A binder for this site on a Rheinheimera response regulator has to cover exposed hydrocarbon while accommodating the polar groups around it. Isoleucines and aromatic rings share a helix with lysine, asparagine and aspartate, and a neighboring loop adds a proline and bare backbone.

Target sequence: MTVRVLILDDSKICRIFLANYLQDLLPKAQIIQAESGDDAVAQAAKNDIQLAILDYNVPDLTGLLVANKIRQSQPGCELALLTANLMRSVEEQAEESGVRYYRKPITADVTRQILQDSHFI

The starting design, a 67-residue minibinder: RSTLEKLVYMLVQVAGADPREVLSYARRIAAASPEEGARLAREYARRLHMDPEQVLAFLREYGRRQQ

Here is the predicted structure of the unmutated complex.
């Protein structure tokens, strides 16, 4: 089974950094990129996704709303919020929703932590 | 070849970075105080139209690797 990782961020540069770190740490992963919440939900509806790494601030939805929608269609999918948003309320909402919270900038270390916490490495 | 070298290449292609400048900034940031490093990252990020926190984090990683 190929590990499929969905990444949601509206910044192309952010997706480039994250995809490259993911590919380094998990070379056989298939990475699906989304730049909007609606696209992320659609991709998760038509693909088996083992891990979703979601930015909170995307143009159409919040990353937490996307996470909740993905959980409904794929309850086994690991969910991670990776964001520059430092508001305590966002962190608390993520915890209440069972979504792990991680901070940007996107680095090899934070990417490794997400994969370790999701039990892929 | 390495992930950091691949990222430099992608910055050249997507952000118009000059790879010699990327290395020069990485080395300057590695030798600088945290405050000077942040200033250098803001300067370069503005030129690349990138987030300065992301530029700083990447250049610190790259500078450490190049030592």
């Amino acid at each position: 089974m190929t590990v499929r990782v969905l990444i949601l961020d509206d910044s192309k540069i952010c997706r480039i950094f994250l995809a490259n770190y993911l590919q380094d740490l998990l070379p056989k992963a298939q990475i699906i990129q989304a730049e909007s919440g609606d696209d992320a939900v659609a991709q998760a509806a038509k693909n088996d996704i083992q891990l979703a790494i979601l930015d909170y601030n995307v143009p159409d939805l919040t990353g937490l709303l996307v996470a909740n929608k993905i959980r409904q269609s794929q309850p086994g999918c690991e969910l991670a919020l990776l964001t520059a948003n430092l508001m305590r309320s966002v962190e608390e909402q993520a915890e209440e929703s069972g979504v792990r919270y991680y901070r940007k900038p996107i680095t090899a270390d934070v990417t490794r932590q997400i994969l370790q916490d999701s039990h892929f490495i | 070849r390495s992930t950091l070298e691949k990222l430099v290449y992608m910055l050249v292609q997507v952000a118009g970075a000059d790879p010699r400048e990327v290395l020069s900034y990485a080395r300057r940031i590695a030798a600088a105080s945290p405050e000077e490093g942040a200033r250098l990252a803001r300067e370069y990020a503005r030129r690349l139209h990138m987030d300065p926190e992301q530029v700083l984090a990447f250049l610190r990683e790259y500078g450490r690797r190049q030592q």

All structures and binding effects here were predicted by a model, and none were measured.

Binder helices 1 and 4 faced the target's helical residues Lys12, Ile13, Ile16, Phe17, Asn20, Tyr21 and Asp24, and its loop at Pro105 and Ile106. Each round mutated the parent sequence, meaning the best binder so far, and was compared with it.

## Round 1: Leu7 and Phe58

With leucine 7 to valine and phenylalanine 58 to tyrosine, the complex was predicted to form far less readily. In helix 1, Leu7 had lain against the target's Ile16, Phe17, Asn20 and Tyr21, while Phe58 in helix 4 met Phe17. Valine shortened one side chain and tyrosine added a hydroxyl to the other, but the variant could not be placed reliably, leaving the cause open.

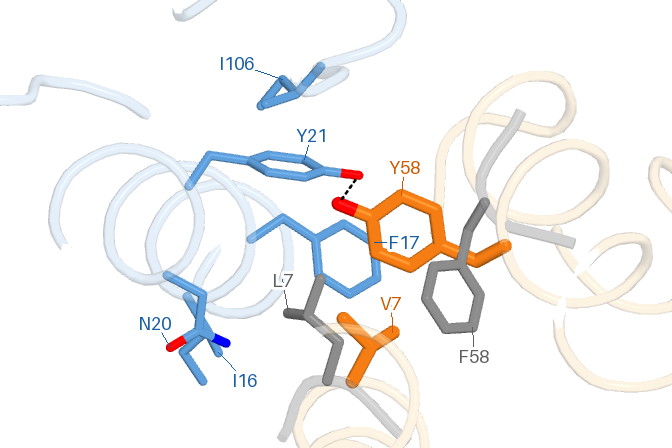
Leucine 7 to valine and phenylalanine 58 to tyrosine, with old side chains gray, new ones orange and target residues, including Phe17 and Tyr21, blue. Throughout, dashed lines are the polar contacts of just the one model drawn; the description keeps to bonds found in a majority of the models.

## Round 2: Gln54 and Phe58

Glutamine 54 to valine was tried with phenylalanine 58 to leucine, and modelled binding dropped sharply. Gln54, in helix 4, had touched the target's Phe17, Pro105 and Ile106 and hydrogen bonded to the Ile106 backbone. Valine's side chain cannot make that bond, and leucine has no ring to offer Phe17. No dependable structure emerged.

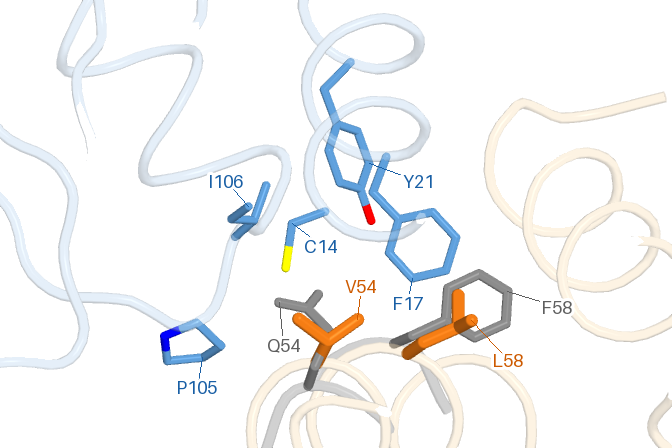
Glutamine 54 to valine and phenylalanine 58 to leucine, with target Phe17, Pro105 and Ile106.

## Round 3: Leu11

In this model, leucine 11 to phenylalanine left the binder much worse at binding. Leu11, in helix 1, had rested on target Phe17, and the new ring reached Ile13 too. Elsewhere, binder Glu61 settled against Tyr21, but Leu7 lost Asn20 and Tyr21, and Met50 lost Phe17. The extra bulk may have pushed neighboring side chains off the target.

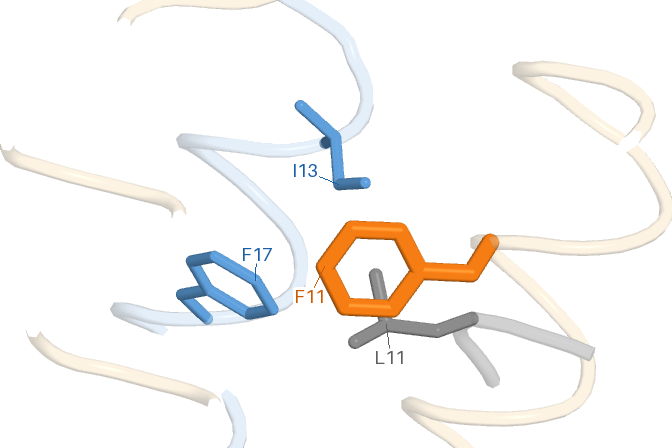
Leucine 11 to phenylalanine, with target Ile13 and Phe17.

## Round 4: Leu7 and Leu11

Leucine 7 to glutamate with leucine 11 to methionine was expected to lower affinity greatly. Both leucines had covered target Phe17, and the model found no convincing arrangement for their replacements. A carboxylate is costly to bury against a nonpolar ring, though the more flexible methionine could also have contributed.

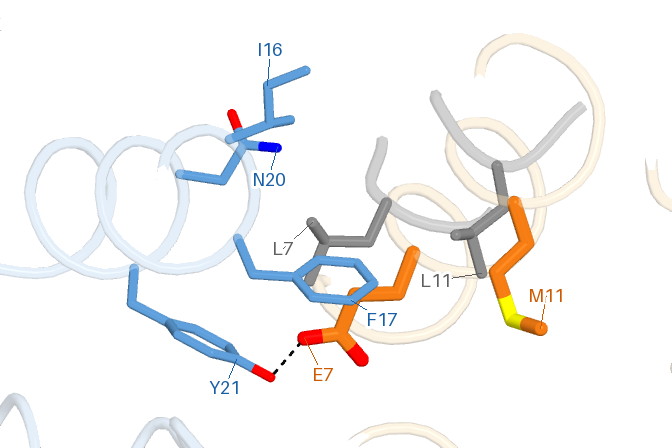
Leucine 7 to glutamate and leucine 11 to methionine, with target Ile16, Phe17, Asn20 and Tyr21.

## Round 5: Leu11 and Phe58

The predicted effect of leucine 11 to isoleucine plus phenylalanine 58 to aspartate was severely detrimental. The original residues met target Phe17 from different helices, and the variant's position was uncertain. Isoleucine branches closer to the backbone and aspartate replaces a ring with a charge, so either might have spoiled the fit.

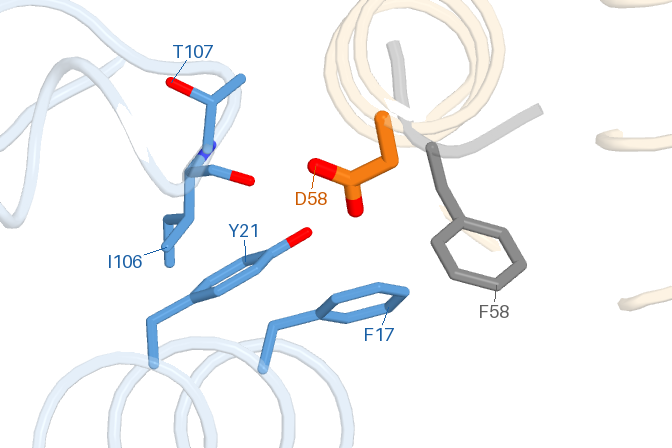
Phenylalanine 58 to aspartate, overlaid on the parent's pose, with target Phe17, Tyr21 and Ile106.

## Round 6: Gln54

Glutamine 54 to methionine amounted to a major downgrade in predicted binding. Methionine kept the contact with target Phe17 but lost Pro105, Ile106 and the backbone hydrogen bond. Though similar in length, it lacks glutamine's amide, which suggested that a greasy chain alone could not hold the target loop.

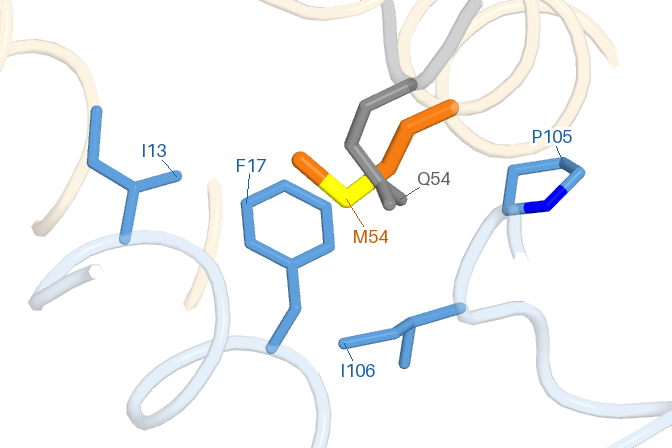
Glutamine 54 to methionine, with target Phe17, Pro105 and Ile106.

## Round 7: Leu7 and Gln54

When the binder underwent leucine 7 to alanine and glutamine 54 to methionine, the modelled complex formed much less readily, with no trustworthy geometry. Alanine removed most of the side chain that had spanned target Ile16 to Tyr21. Since Met54 was already damaging alone, alanine's share was unclear.

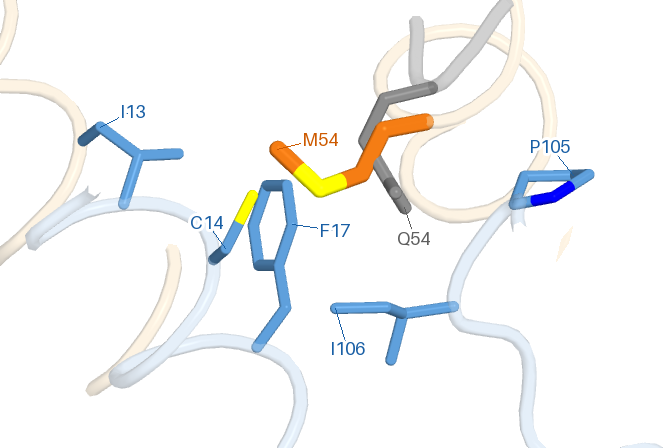
Glutamine 54 to methionine, with target Ile13, Phe17, Pro105 and Ile106.

## Round 8: Phe58

Phenylalanine 58 to leucine was tried alone, and binding fell steeply, per the model. The contact with target Phe17 gave way to a complex too uncertain to read. Leucine is also hydrophobic, so the size or flat shape of phenylalanine probably mattered. This mutation could by itself have explained round 2.

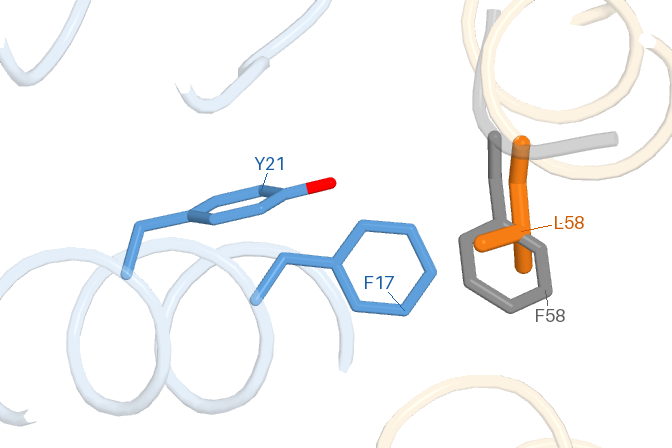
Phenylalanine 58 to leucine, with target Phe17 and Tyr21.

## Round 9: Lys6 and Leu7

Lysine 6 to histidine with leucine 7 to phenylalanine appeared, in the model, to make a far weaker binder. Lys6 had only grazed target Asn20, whereas its helix 1 neighbor Leu7 sat centrally. A rigid ring there may have fitted poorly, but without a reliable structure the two effects could not be separated.

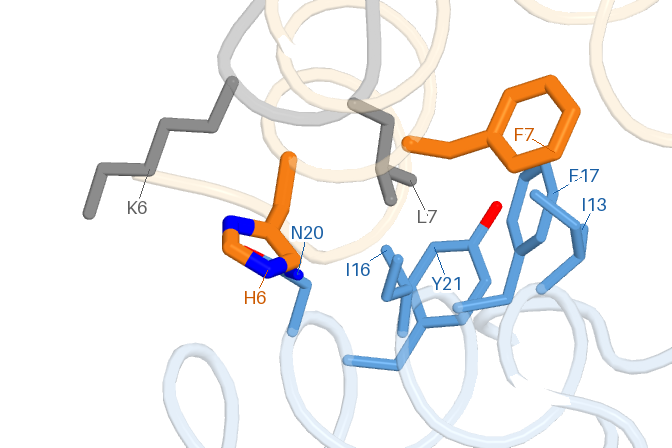
Lysine 6 to histidine and leucine 7 to phenylalanine, overlaid on the parent's pose, with target Ile16, Phe17, Asn20 and Tyr21.

## Round 10: Leu7 and Phe58

Leucine 7 to valine with phenylalanine 58 to methionine was expected to reduce affinity substantially. No clear binding arrangement replaced the old contacts around target Phe17. Both new residues were nonpolar, hinting that shape mattered as well as hydrophobicity. The starting design remained the parent sequence.

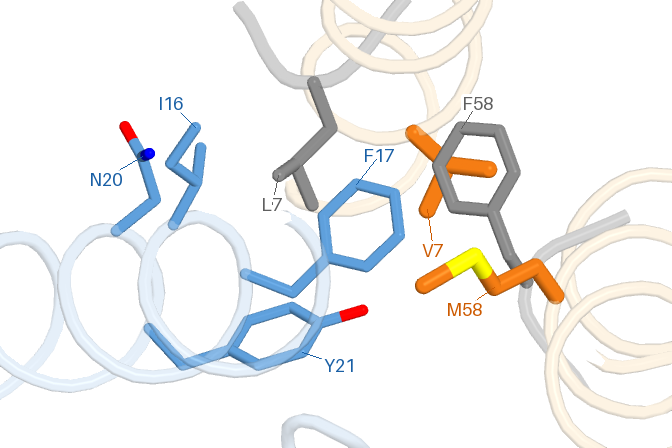
Leucine 7 to valine and phenylalanine 58 to methionine, with target Ile16, Phe17, Asn20 and Tyr21.

## Round 11: Thr3 and Met10

The computed effect of threonine 3 to valine and methionine 10 to alanine, both in helix 1, was favorable, and this variant became the parent sequence. Val3 kept threonine's contacts with target Asn20, Tyr21 and Asp24 but gave up the hydrogen bond to Asp24. Met10 had leaned on Ile16, while Ala10 only brushed Ile13 and Ile16.

Binder Val14 also lost Ile16, and Met50 and Gln54 lost Phe17, so the contacts did not explain the gain. Both mutations raise helix propensity or trim flexible bulk, but neither was tested alone.

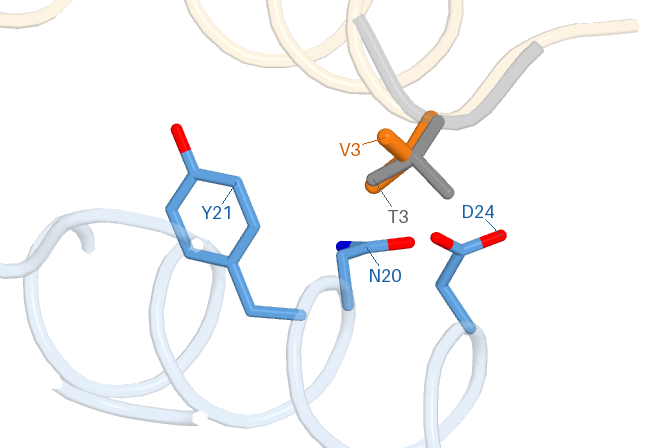
Threonine 3 to valine, with target Asn20, Tyr21 and Asp24.

## Round 12: Leu7

Leucine 7 to phenylalanine on the new parent sequence was a large downgrade for modelled binding. The ring met the same target residues as leucine: Phe17, Asn20 and Tyr21. Binder Lys6, Ala10 and Glu53 gained contact with Asn20, Ile16 and Pro105, respectively, but Phe58 lost Phe17. As in round 3, a larger residue seemed to disturb the fit around that target ring.

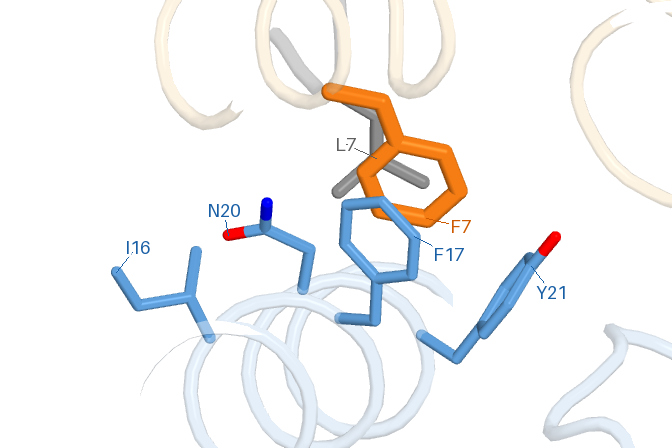
Leucine 7 to phenylalanine, with target Ile16, Phe17, Asn20 and Tyr21.

## Round 13: Glu53 and Gln54

Given glutamate 53 to tryptophan and glutamine 54 to tryptophan, the binder was predicted to form its complex far less readily. Glu53, in helix 4, had skimmed target Pro105, while Gln54 held Pro105 and Ile106. The adjacent indoles may have been too bulky for the loop, although the model could not position this variant with confidence.

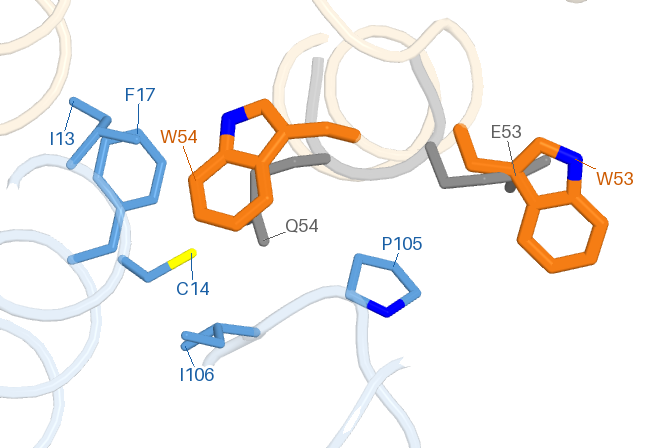
Glutamate 53 and glutamine 54 to tryptophan, with target Phe17, Pro105 and Ile106.

## Round 14: Tyr9 and Val14

Tyrosine 9 to glutamate was tried with valine 14 to tyrosine, and predicted binding rose. Both helix 1 mutations were carried forward. Position 9 had no consistent target contact before or after. Val14 had touched target Ile13, whereas Tyr14 lay against Lys12 and Ile16. Tyrosine plausibly suited this edge, since its ring can cover lysine's hydrocarbon stem while its hydroxyl stays in water, but an indirect contribution from Glu9 remained possible.

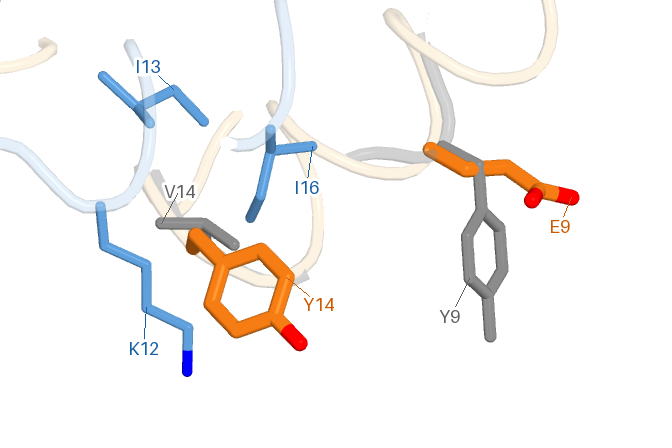
Valine 14 to tyrosine and tyrosine 9 to glutamate, with target Lys12, Ile13 and Ile16.

## Round 15: Ala15

In this model, alanine 15 to glutamine left the binder better at binding, and it joined the parent sequence. Ala15, in helix 1, had made no lasting target contact. Gln15 reached Ile13, which position 14 had vacated. Its longer chain probably covered some of that isoleucine while leaving the amide hydrated.

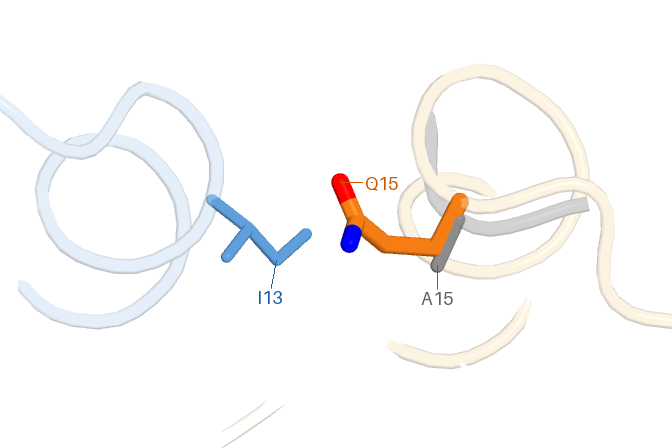
Alanine 15 to glutamine, with target Ile13.

## Round 16: Gln54

Glutamine 54 to serine was expected to lower affinity markedly. Serine still hydrogen bonded to the target's Ile106 backbone but no longer nestled against Pro105 and Ile106. New contacts from binder Met50 to Phe17 and Glu53 to Pro105 did not compensate. Together with round 6, this suggested that the position needed both reach and a polar tip.

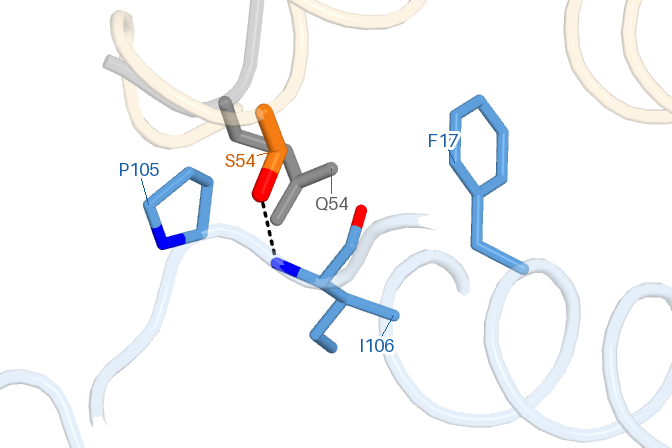
Glutamine 54 to serine, with target Phe17, Pro105 and Ile106.

## Round 17: Val3 and Leu11

The modelled effect of valine 3 to alanine with leucine 11 to asparagine was strongly detrimental. Val3 had met target Asn20, Tyr21 and Asp24, and Leu11 now lay on Ile13 and Phe17. Shrinking one and making the other polar likely weakened the hydrophobic face, though no credible complex was available to inspect.

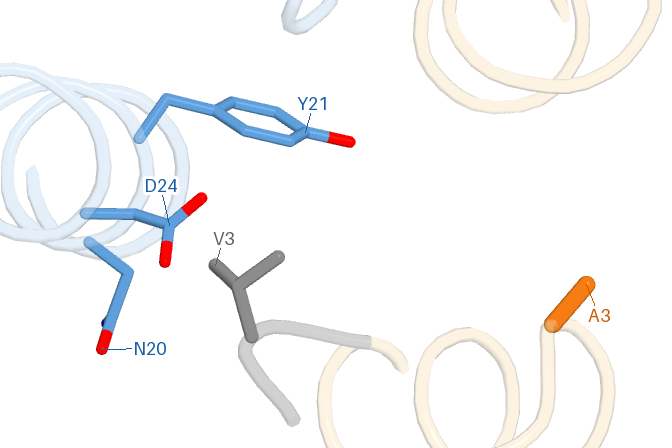
Valine 3 to alanine, overlaid on the parent's pose, with target Asn20, Tyr21 and Asp24.

## Round 18: Tyr14 and Gln54

Tyrosine 14 to leucine with glutamine 54 to glutamate came out as a steep downgrade in predicted binding, with the binder's placement unresolved. Leucine removed the ring that had covered target Lys12 and Ile16. Glutamate has glutamine's shape but normally cannot donate a hydrogen bond, which might have mattered beside the Ile106 backbone. Neither mutation was isolated.

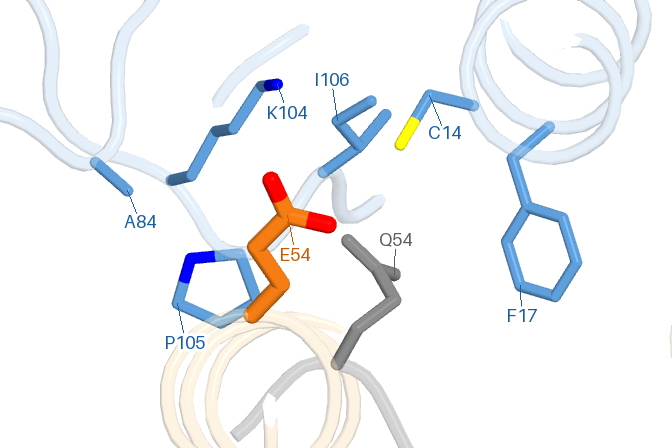
Glutamine 54 to glutamate, overlaid on the parent's pose, with target Phe17, Lys104, Pro105 and Ile106.

## What the target wants

The best design came from round 15 and carried Val3, Glu9, Ala10, Tyr14 and Gln15. It was predicted to bind far better than the start, with a confidently modelled interface.

Final sequence: RSVLEKLVEALVQYQGADPREVLSYARRIAAASPEEGARLAREYARRLHMDPEQVLAFLREYGRRQQ

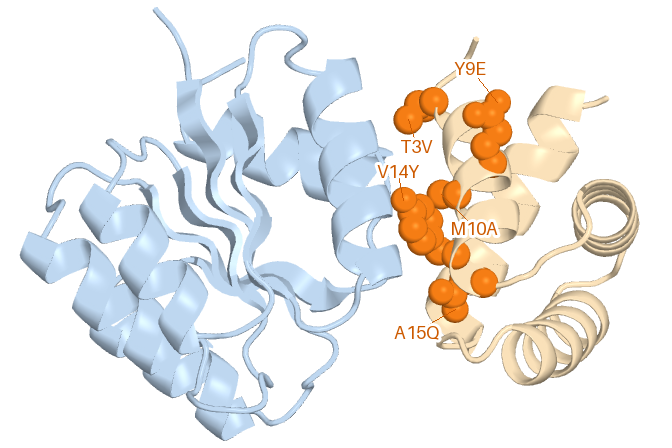
The final complex, with the target pale blue, the binder pale orange and side chains that differ from the start as orange spheres.

The predictions favored a closely fitted hydrophobic cover for target Phe17, with leucines at binder positions 7 and 11 and phenylalanine at 58. At the target loop they favored Gln54, which combined side-chain contact with a backbone hydrogen bond. Binder Ala57 beside Pro105 and Met50 beside Ile13 contributed contacts but were never varied.

The gains came around the edges: Gln15 against target Ile13 and, as members of paired mutations, Val3 near Tyr21 and Tyr14 over Lys12 and Ile16. The predictions argued against enlarging either leucine to phenylalanine, giving up the ring at 58, or replacing Gln54 with a purely greasy or short polar residue. Charged or polar residues facing Phe17 also looked unfavorable, though they were only tried alongside other mutations.